Q: The target is the dehydratase FabZ from Rickettsia bellii: MTIDITEIMDLIPHRYPFLLVDKVVEIDPNKSITGIKNVTVNEPQFTGHFPARPVMPGVLMVEAMTQLAAILVAKSLGSTKNKEVFLMAIENSKFRKVVQPGDTMHIHATIDQQRANVWKFSSTVKVDGEMAAESKFTAMIKDKS

The starting design is a 70-residue minibinder: GGARITLEIDYDPDDPKQTEDARLRTASNLRFIPVLLYQAFGVFWADATLRVTRERLPNGDIRVRFLVEN

The two are predicted to dock like this:
């Protein structure tokens, strides 16, 4: 099962220049999700980052992981109407391989724990089959008041 | 506070390549942490605090830690 960009835009509110998930290539609701982000040289984060060596910022790779997890939440709940998703913490972020324009990020996120309204995730980014980044994060889902 | 981000860079200070990569990643983190804070947490940079610390690990590496709280 795949989810294209137009459905992604219906599922999460992120937009240019920081919508960082191009496609979902596999999803198992309440368990896991895999998506991709193609990294291209004309993206605004590469301005001055770095003048002779464009490098995908590690922090934006973590942002991509959290966006992918938000898609998993939306599909797992069936609807997030009248709900707010609060990211509570991002921890254990490690960056293992430089990612650059021309690379495709293969992003994977799993639900490690879901108790009441608190959801914990582990996520990775792979490029060319090699680990480039990993992180863990916690979200809280609340009813809108 | 409500938001908490922890980022770490570990590097061998005796390896010039790792030292330079750590410097560049530090600059990158400082530039893009406000973006992550806003996009993922909905928190403005002006309402957050950042601490950057350095410590030597038992294996001889240096750990640079970025702690962001709101």
């Amino acid at each position: 099962m795949t989810i294209d960009i137009t459905e992604i835009m219906d599922l999460i509110p992120h937009r240019y220049p920081f919508l960082l998930v191009d496609k979902v290539v596999e999803i198992d609701p309440n368990k896991s999700i895999t998506g991709i982000k193609n990294v291209t040289v004309n993206e605004p984060q590469f301005t001055g980052h770095f003048p002779a060596r464009p490098v995908m910022p590690g922090v934006l790779m973590v942002e991509a992981m959290t966006q992918l997890a938000a898609i998993l939440v939306a599909k797992s709940l069936g609807s997030t109407k009248n709900k707010e998703v609060f990211l509570m913490a991002i921890e254990n972020s490690k960056f293992r391989k430089v990612v650059q324009p021309g690379d495709t990020m293969h992003i994977h996120a799993t639900i490690d724990q879901q108790r009441a309204n608190v959801w914990k995730f582990s996520s990775t980014v792979k490029v060319d089959g090699e680990m480039a980044a990993e992180s863990k994060f916690t979200a809280m889902i609340k009813d809108k008041s | 506070g409500g938001a908490r981000i922890t980022l770490e860079i570990d590097y061998d200070p005796d390896d010039p390549k790792q030292t330079e990569d750590a410097r560049l990643r530090t600059a990158s983190n400082l530039r893009f942490i406000p973006v992550l804070l806003y996009q993922a947490f909905g928190v403005f940079w002006a309402d957050a605090t950042l601490r950057v610390t350095r410590e030597r690990l038992p294996n001889g590496d240096i750990r640079v830690r970025f702690l962001v709280e709101n």

How does it sit?

A: Every structure and outcome here is computed, not measured. The binder's first strand pairs with the target's strand at Met88 and Ile90. Its helix lays Phe32 against target His49, Pro57 and their neighbours, and Leu36 and Phe41 against Ile90. Binder Asp21 forms a salt bridge with target Arg53.

Q: What is the net effect of mutating the binder's glycine 2 to leucine and leucine 24 to alanine?

A: A predicted loss in binding. Helix residue 24 rests against target Phe50, which alanine hardly reaches, probably leaving the ring less covered. Loop residue 2 only grazes target Met88 either way.

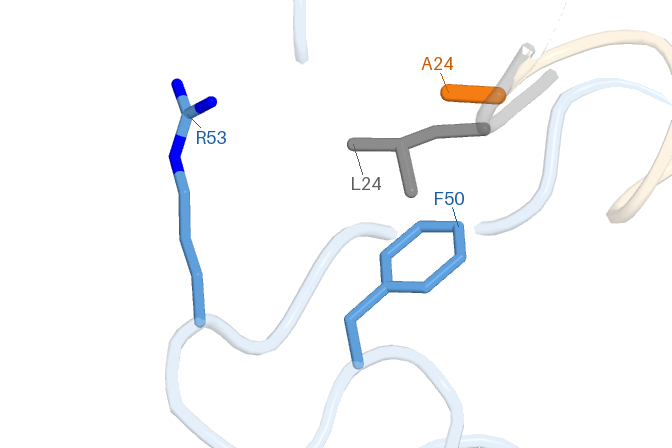
Leucine 24 to alanine near target Phe50 and Arg53, with the old side chain gray, the new orange and target residues blue. Dashes in these pictures mark polar contacts in a single prediction; only those that persist from model to model count as bonds in the text.

Q: Do aspartate 21 to leucine and leucine 24 to histidine damage binding?

A: They don't; predicted binding is stable. Leu21 trades the salt bridge for nonpolar contact with target Val98, perhaps an even exchange, and histidine still covers Phe50. The starting design remains the current lead.

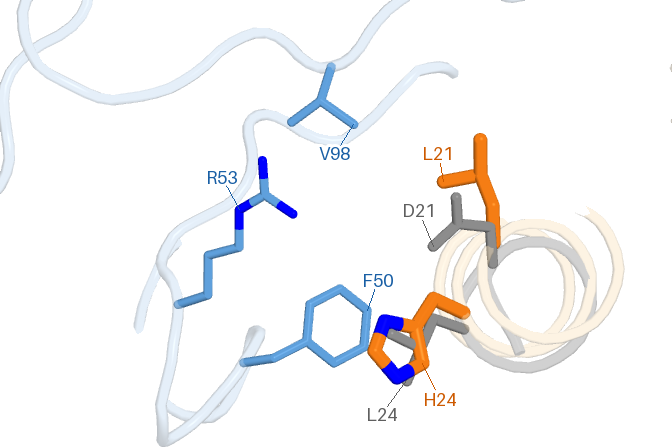
Aspartate 21 to leucine and leucine 24 to histidine, with target Phe50, Arg53 and Val98.

Q: What happens to affinity with arginine 25 to methionine and alanine 27 to glutamate?

A: Predicted affinity rises, making this candidate the current lead. Arginine only brushed target Phe95, Lys97 and Val98; flexible, nonpolar methionine settles against them. Glu27 newly reaches target Phe50, and strand pairing shifts from Met88 toward Ser93. Either helix mutation could be responsible.

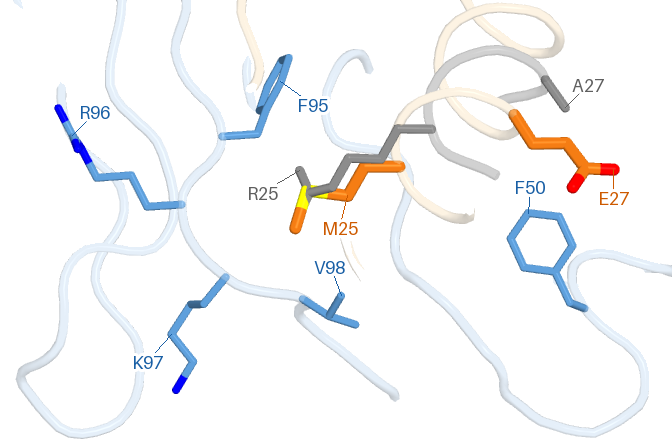
Arginine 25 to methionine and alanine 27 to glutamate, with target Phe50, Phe95, Lys97 and Val98.

Q: Is isoleucine 5 to serine with arginine 31 to aspartate an improvement?

A: No, a predicted step backward. On the strand, small, polar serine loses most of isoleucine's contact with target Ile90, a plausible cost. On the helix, Asp31 hydrogen-bonds to target His49 instead of the Gly48 backbone.

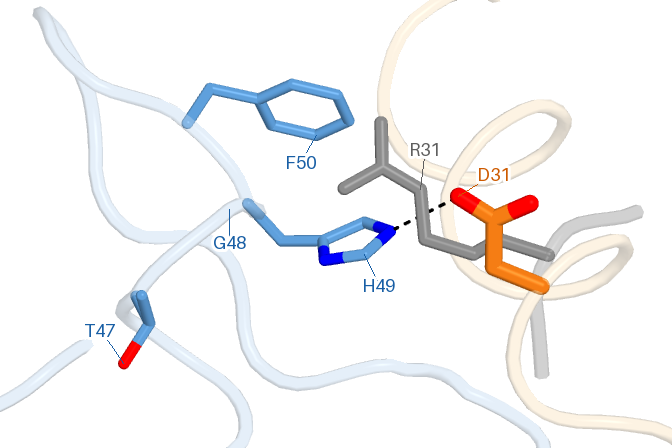
Arginine 31 to aspartate, with target Gly48 and His49.

Q: What is the estimate for alanine 3 to phenylalanine and aspartate 21 to serine?

A: They likely impair binding severely. Loop residue 3 still only skims target Met88. Ser21 loses the Arg53 salt bridge and, unlike leucine earlier, offers Val98 little in return, which may explain the drop.

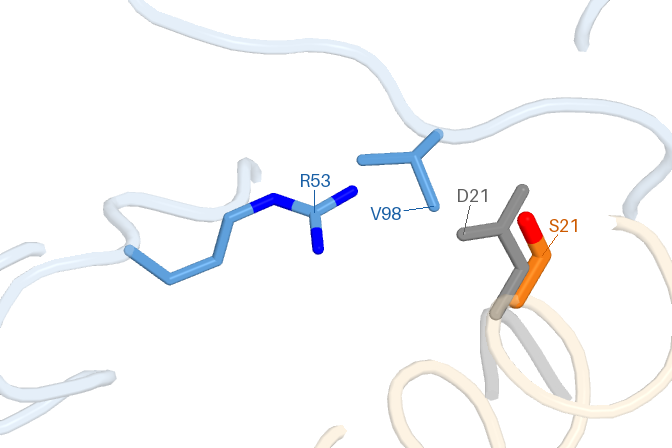
Aspartate 21 to serine, with target Arg53 and Val98.

Q: What is the net effect of leucine 7 to alanine and valine 52 to methionine?

A: A predicted gain, and both mutations join the current lead. Strand residue 7 keeps target Phe95 and swaps Val59 for Ser93, while binder Asn29 gains hydrogen bonds to the target backbone at Gly58 and Val59. The smaller side chain may let the binder settle closer. Residue 52, on the second strand, has no lasting target contact, though it could act indirectly.

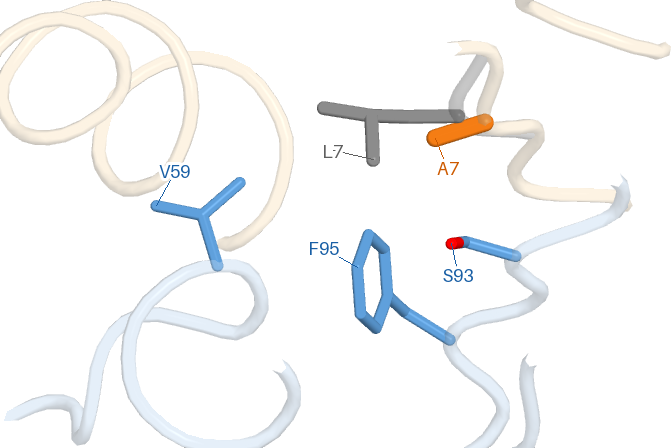
Leucine 7 to alanine, with target Val59, Ser93 and Phe95.

Q: Do alanine 3 to valine and glutamate 8 to asparagine hurt binding?

A: They do; predicted binding suffers badly. Asn8 preserves the strand pairing but loses glutamate's packing and salt bridge with target Lys94, suggesting that length and charge matter here. Val3 loses a marginal contact with target Met88.

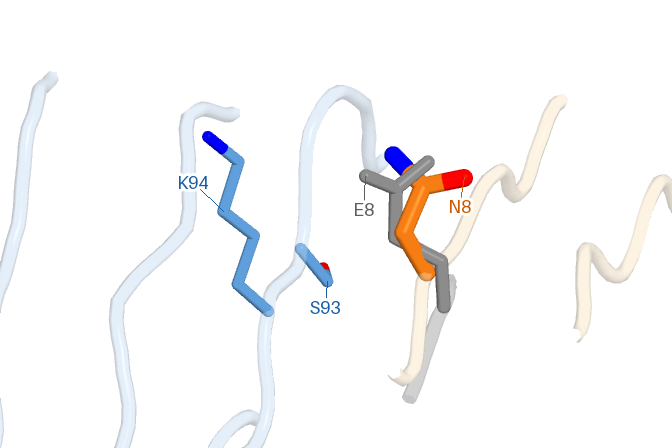
Glutamate 8 to asparagine, with target Ser93 and Lys94.

Q: How does affinity respond to isoleucine 5 to phenylalanine and isoleucine 9 to leucine?

A: Predicted affinity holds steady, so the current lead stays. Phe5 keeps target Ile90 and adds Val59. Leu9, on the same strand, still meets target Phe95, though binder Met25 loses it.

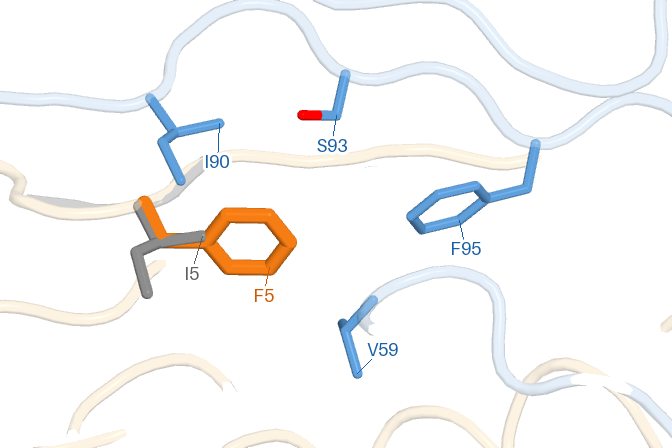
Isoleucine 5 to phenylalanine, with target Val59 and Ile90.

Q: Does isoleucine 9 to phenylalanine with leucine 36 to methionine improve on the current lead?

A: No, it is predicted to be far worse. Phe9 retains target Phe95, and helix residue 36 retains Val59, Val62, Glu63 and Ile90, so these contacts don't explain it. Elsewhere, binder Arg4 loses a salt bridge to target Glu91.

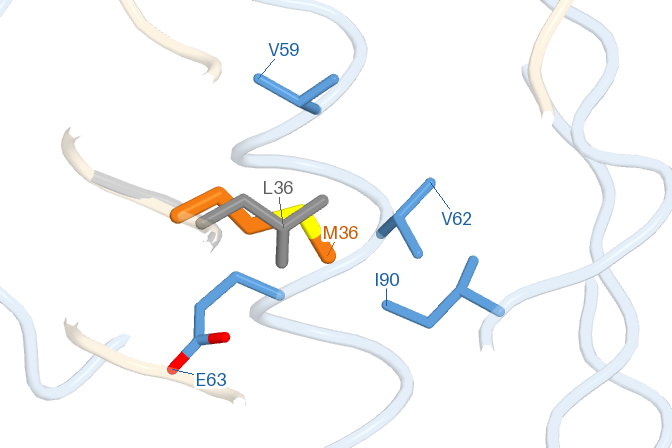
Leucine 36 to methionine, with target Val59, Val62, Glu63 and Ile90.

Q: How should isoleucine 5 to valine with isoleucine 9 to leucine fare?

A: It likely impairs binding greatly. Val5 still touches target Ile90, but Leu9 nearly loses Phe95, and binder Asn29 loses its bond to Gly58. Leu9 was tolerated alongside Phe5, so in this pairing valine seems too small.

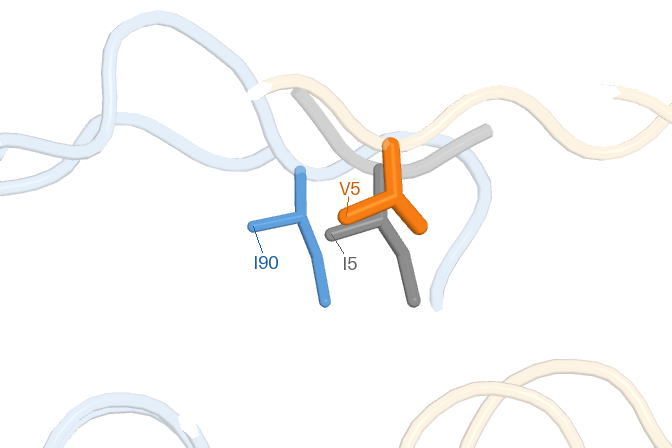
Isoleucine 5 to valine, with target Ile90.

Q: What is the net result of phenylalanine 32 to threonine and valine 35 to isoleucine?

A: A large predicted loss. The ring spanned target Gln45, His49 and Pro57; threonine reaches only Pro57, probably leaving a gap. A helical turn away, Ile35 keeps target Phe18 but loses Leu60.

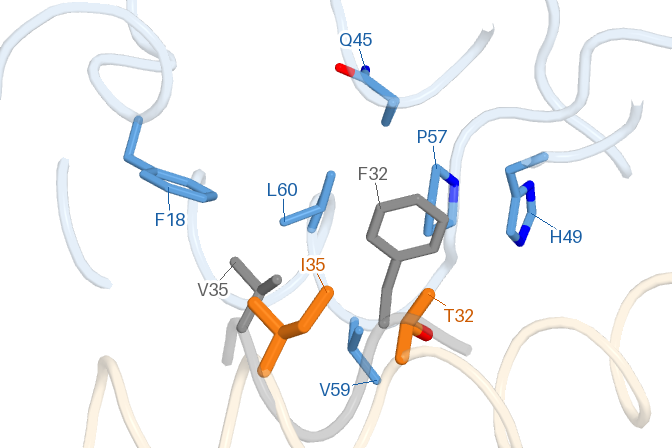
Phenylalanine 32 to threonine and valine 35 to isoleucine, with target Phe18, Gln45, His49, Pro57 and Leu60.

Q: Do arginine 31 to alanine and tryptophan 45 to methionine damage binding?

A: They don't; predicted binding improves, and this becomes the current lead. Ala31 gives up hydrogen bonds to the backbone of target Thr47 and Gly48 but stays against His49, while binder Ser28 shifts from His49 to Pro57. Those bonds may not repay the cost of immobilizing arginine. Binder loop residue 45 has no lasting target contact, and its share is unknown.

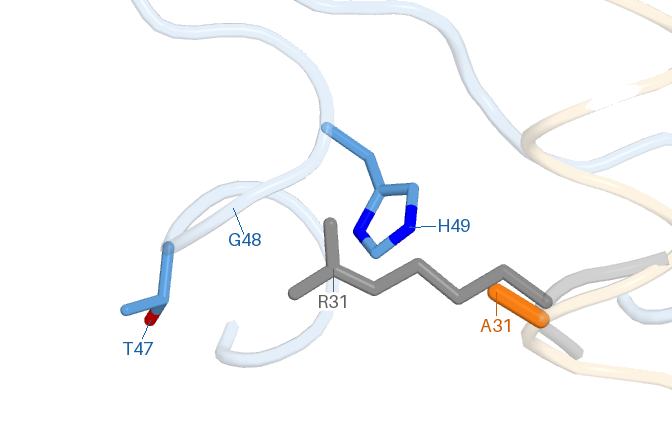
Arginine 31 to alanine, with target Thr47, Gly48 and His49.

Q: What happens to affinity with glutamine 39 to arginine and phenylalanine 44 to proline?

A: Predicted affinity falls. Arg39 keeps target Phe18 and adds a salt bridge to Glu63, but its helix neighbours Val35 and Leu36 lose target Leu60 and Val62, respectively. Proline, though away from the target, might distort its loop.

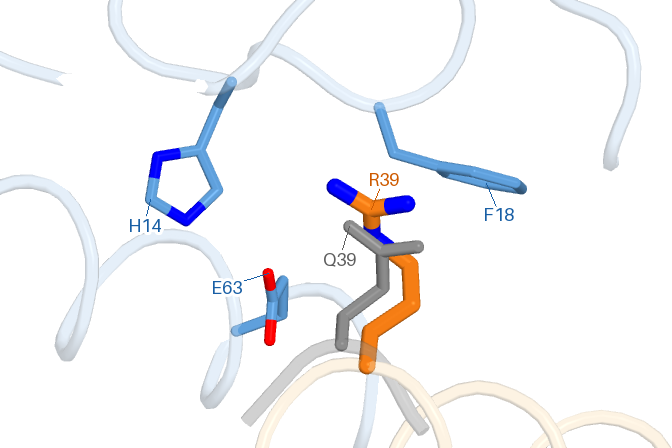
Glutamine 39 to arginine, with target Phe18 and Glu63.

Q: Is alanine 7 to valine with leucine 24 to phenylalanine an improvement?

A: No, a long step backward in the predictions. Phe24 keeps leucine's partners, target Phe50, Arg53 and Val55. Val7 loses target Ser93, and binder Ile9 loses Phe95. Added bulk at either position may push the binder outward.

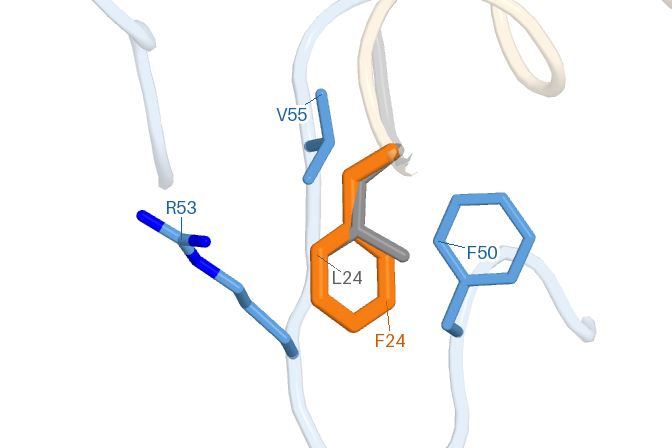
Leucine 24 to phenylalanine, with target Phe50, Arg53 and Val55.

Q: What is expected of phenylalanine 32 to tyrosine and phenylalanine 41 to asparagine?

A: They likely impair binding drastically, and no reliable bound arrangement emerges to inspect. Tyrosine adds a hydroxyl to the ring that sat by target Pro57 and Leu60, while asparagine removes the ring covering target Leu87 through Ile90. Either could spoil nonpolar packing.

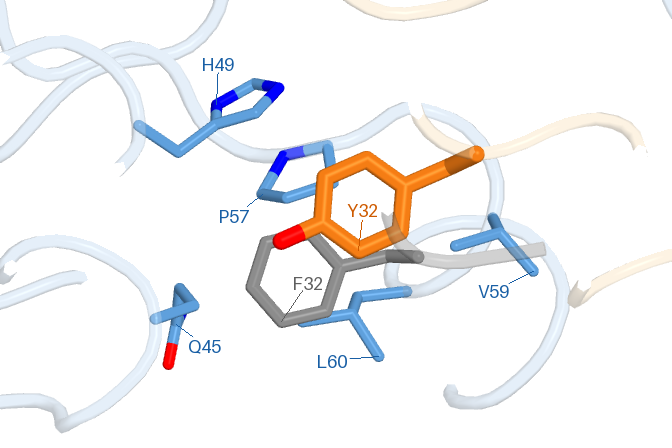
Phenylalanine 32 to tyrosine, with target Gln45, His49, Pro57 and Leu60.

Q: What is the net effect of isoleucine 5 to valine and asparagine 29 to leucine?

A: A large predicted loss. On the helix, Leu29 still lies against target Val59 and Phe95, but cannot replace asparagine's hydrogen bonds to the Gly58 and Val59 backbone. Val5 keeps target Ile90, yet featured in an earlier steep loss, so both are suspect.

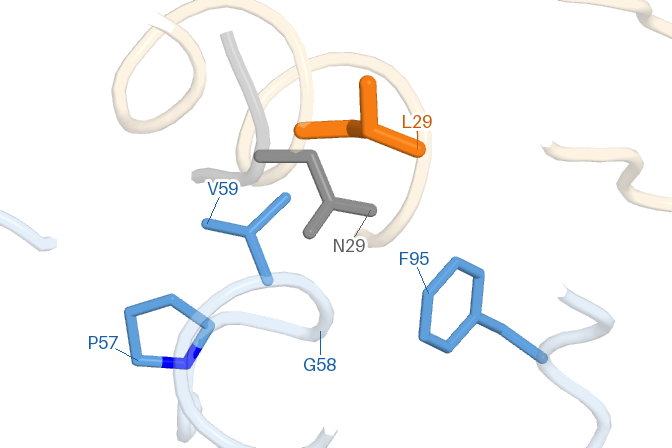
Asparagine 29 to leucine, with target Gly58, Val59 and Phe95.

Q: Which design is best overall?

A: The one carrying Ala7, Met25, Glu27, Ala31, Met45 and Met52, predicted to bind far better than the start, with a confidently modelled interface: GGARITAEIDYDPDDPKQTEDARLMTESNLAFIPVLLYQAFGVFMADATLRMTRERLPNGDIRVRFLVEN

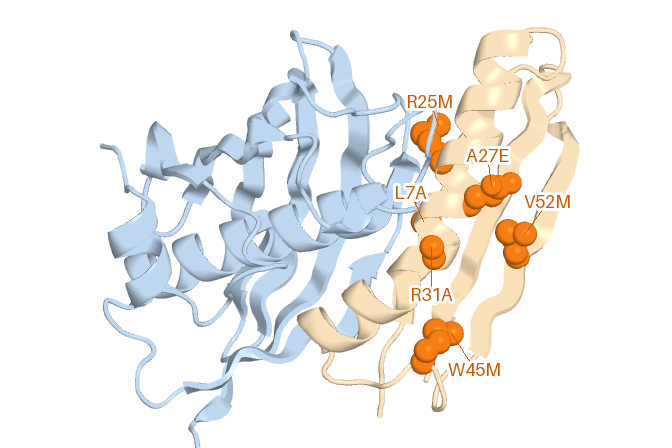
The final complex, target pale blue and binder pale orange, with side chains that differ from the start as orange spheres.

Q: What does this target want from a binder?

A: The predictions favor a strand paired along target Ile90 to Phe95, with a large hydrophobic residue at binder position 5, alanine at 7 and glutamate at 8 facing target Lys94.

On the helix, they favor phenylalanines at 32 and 41 and leucine at 36 for nonpolar packing, and asparagine at 29 to bond with the target backbone. Met25 suits target Phe95 and Val98, midsized Leu24 and Glu27 cover Phe50, and alanine suffices at 31. Position 21 appears to need either a salt bridge to target Arg53 or good contact with Val98.

They disfavor shrinking 5 or 24, adding bulk at 7, making 32 or 41 polar, and gaining a salt bridge at the expense of packing. Because mutations come in pairs, these individual preferences remain inferences.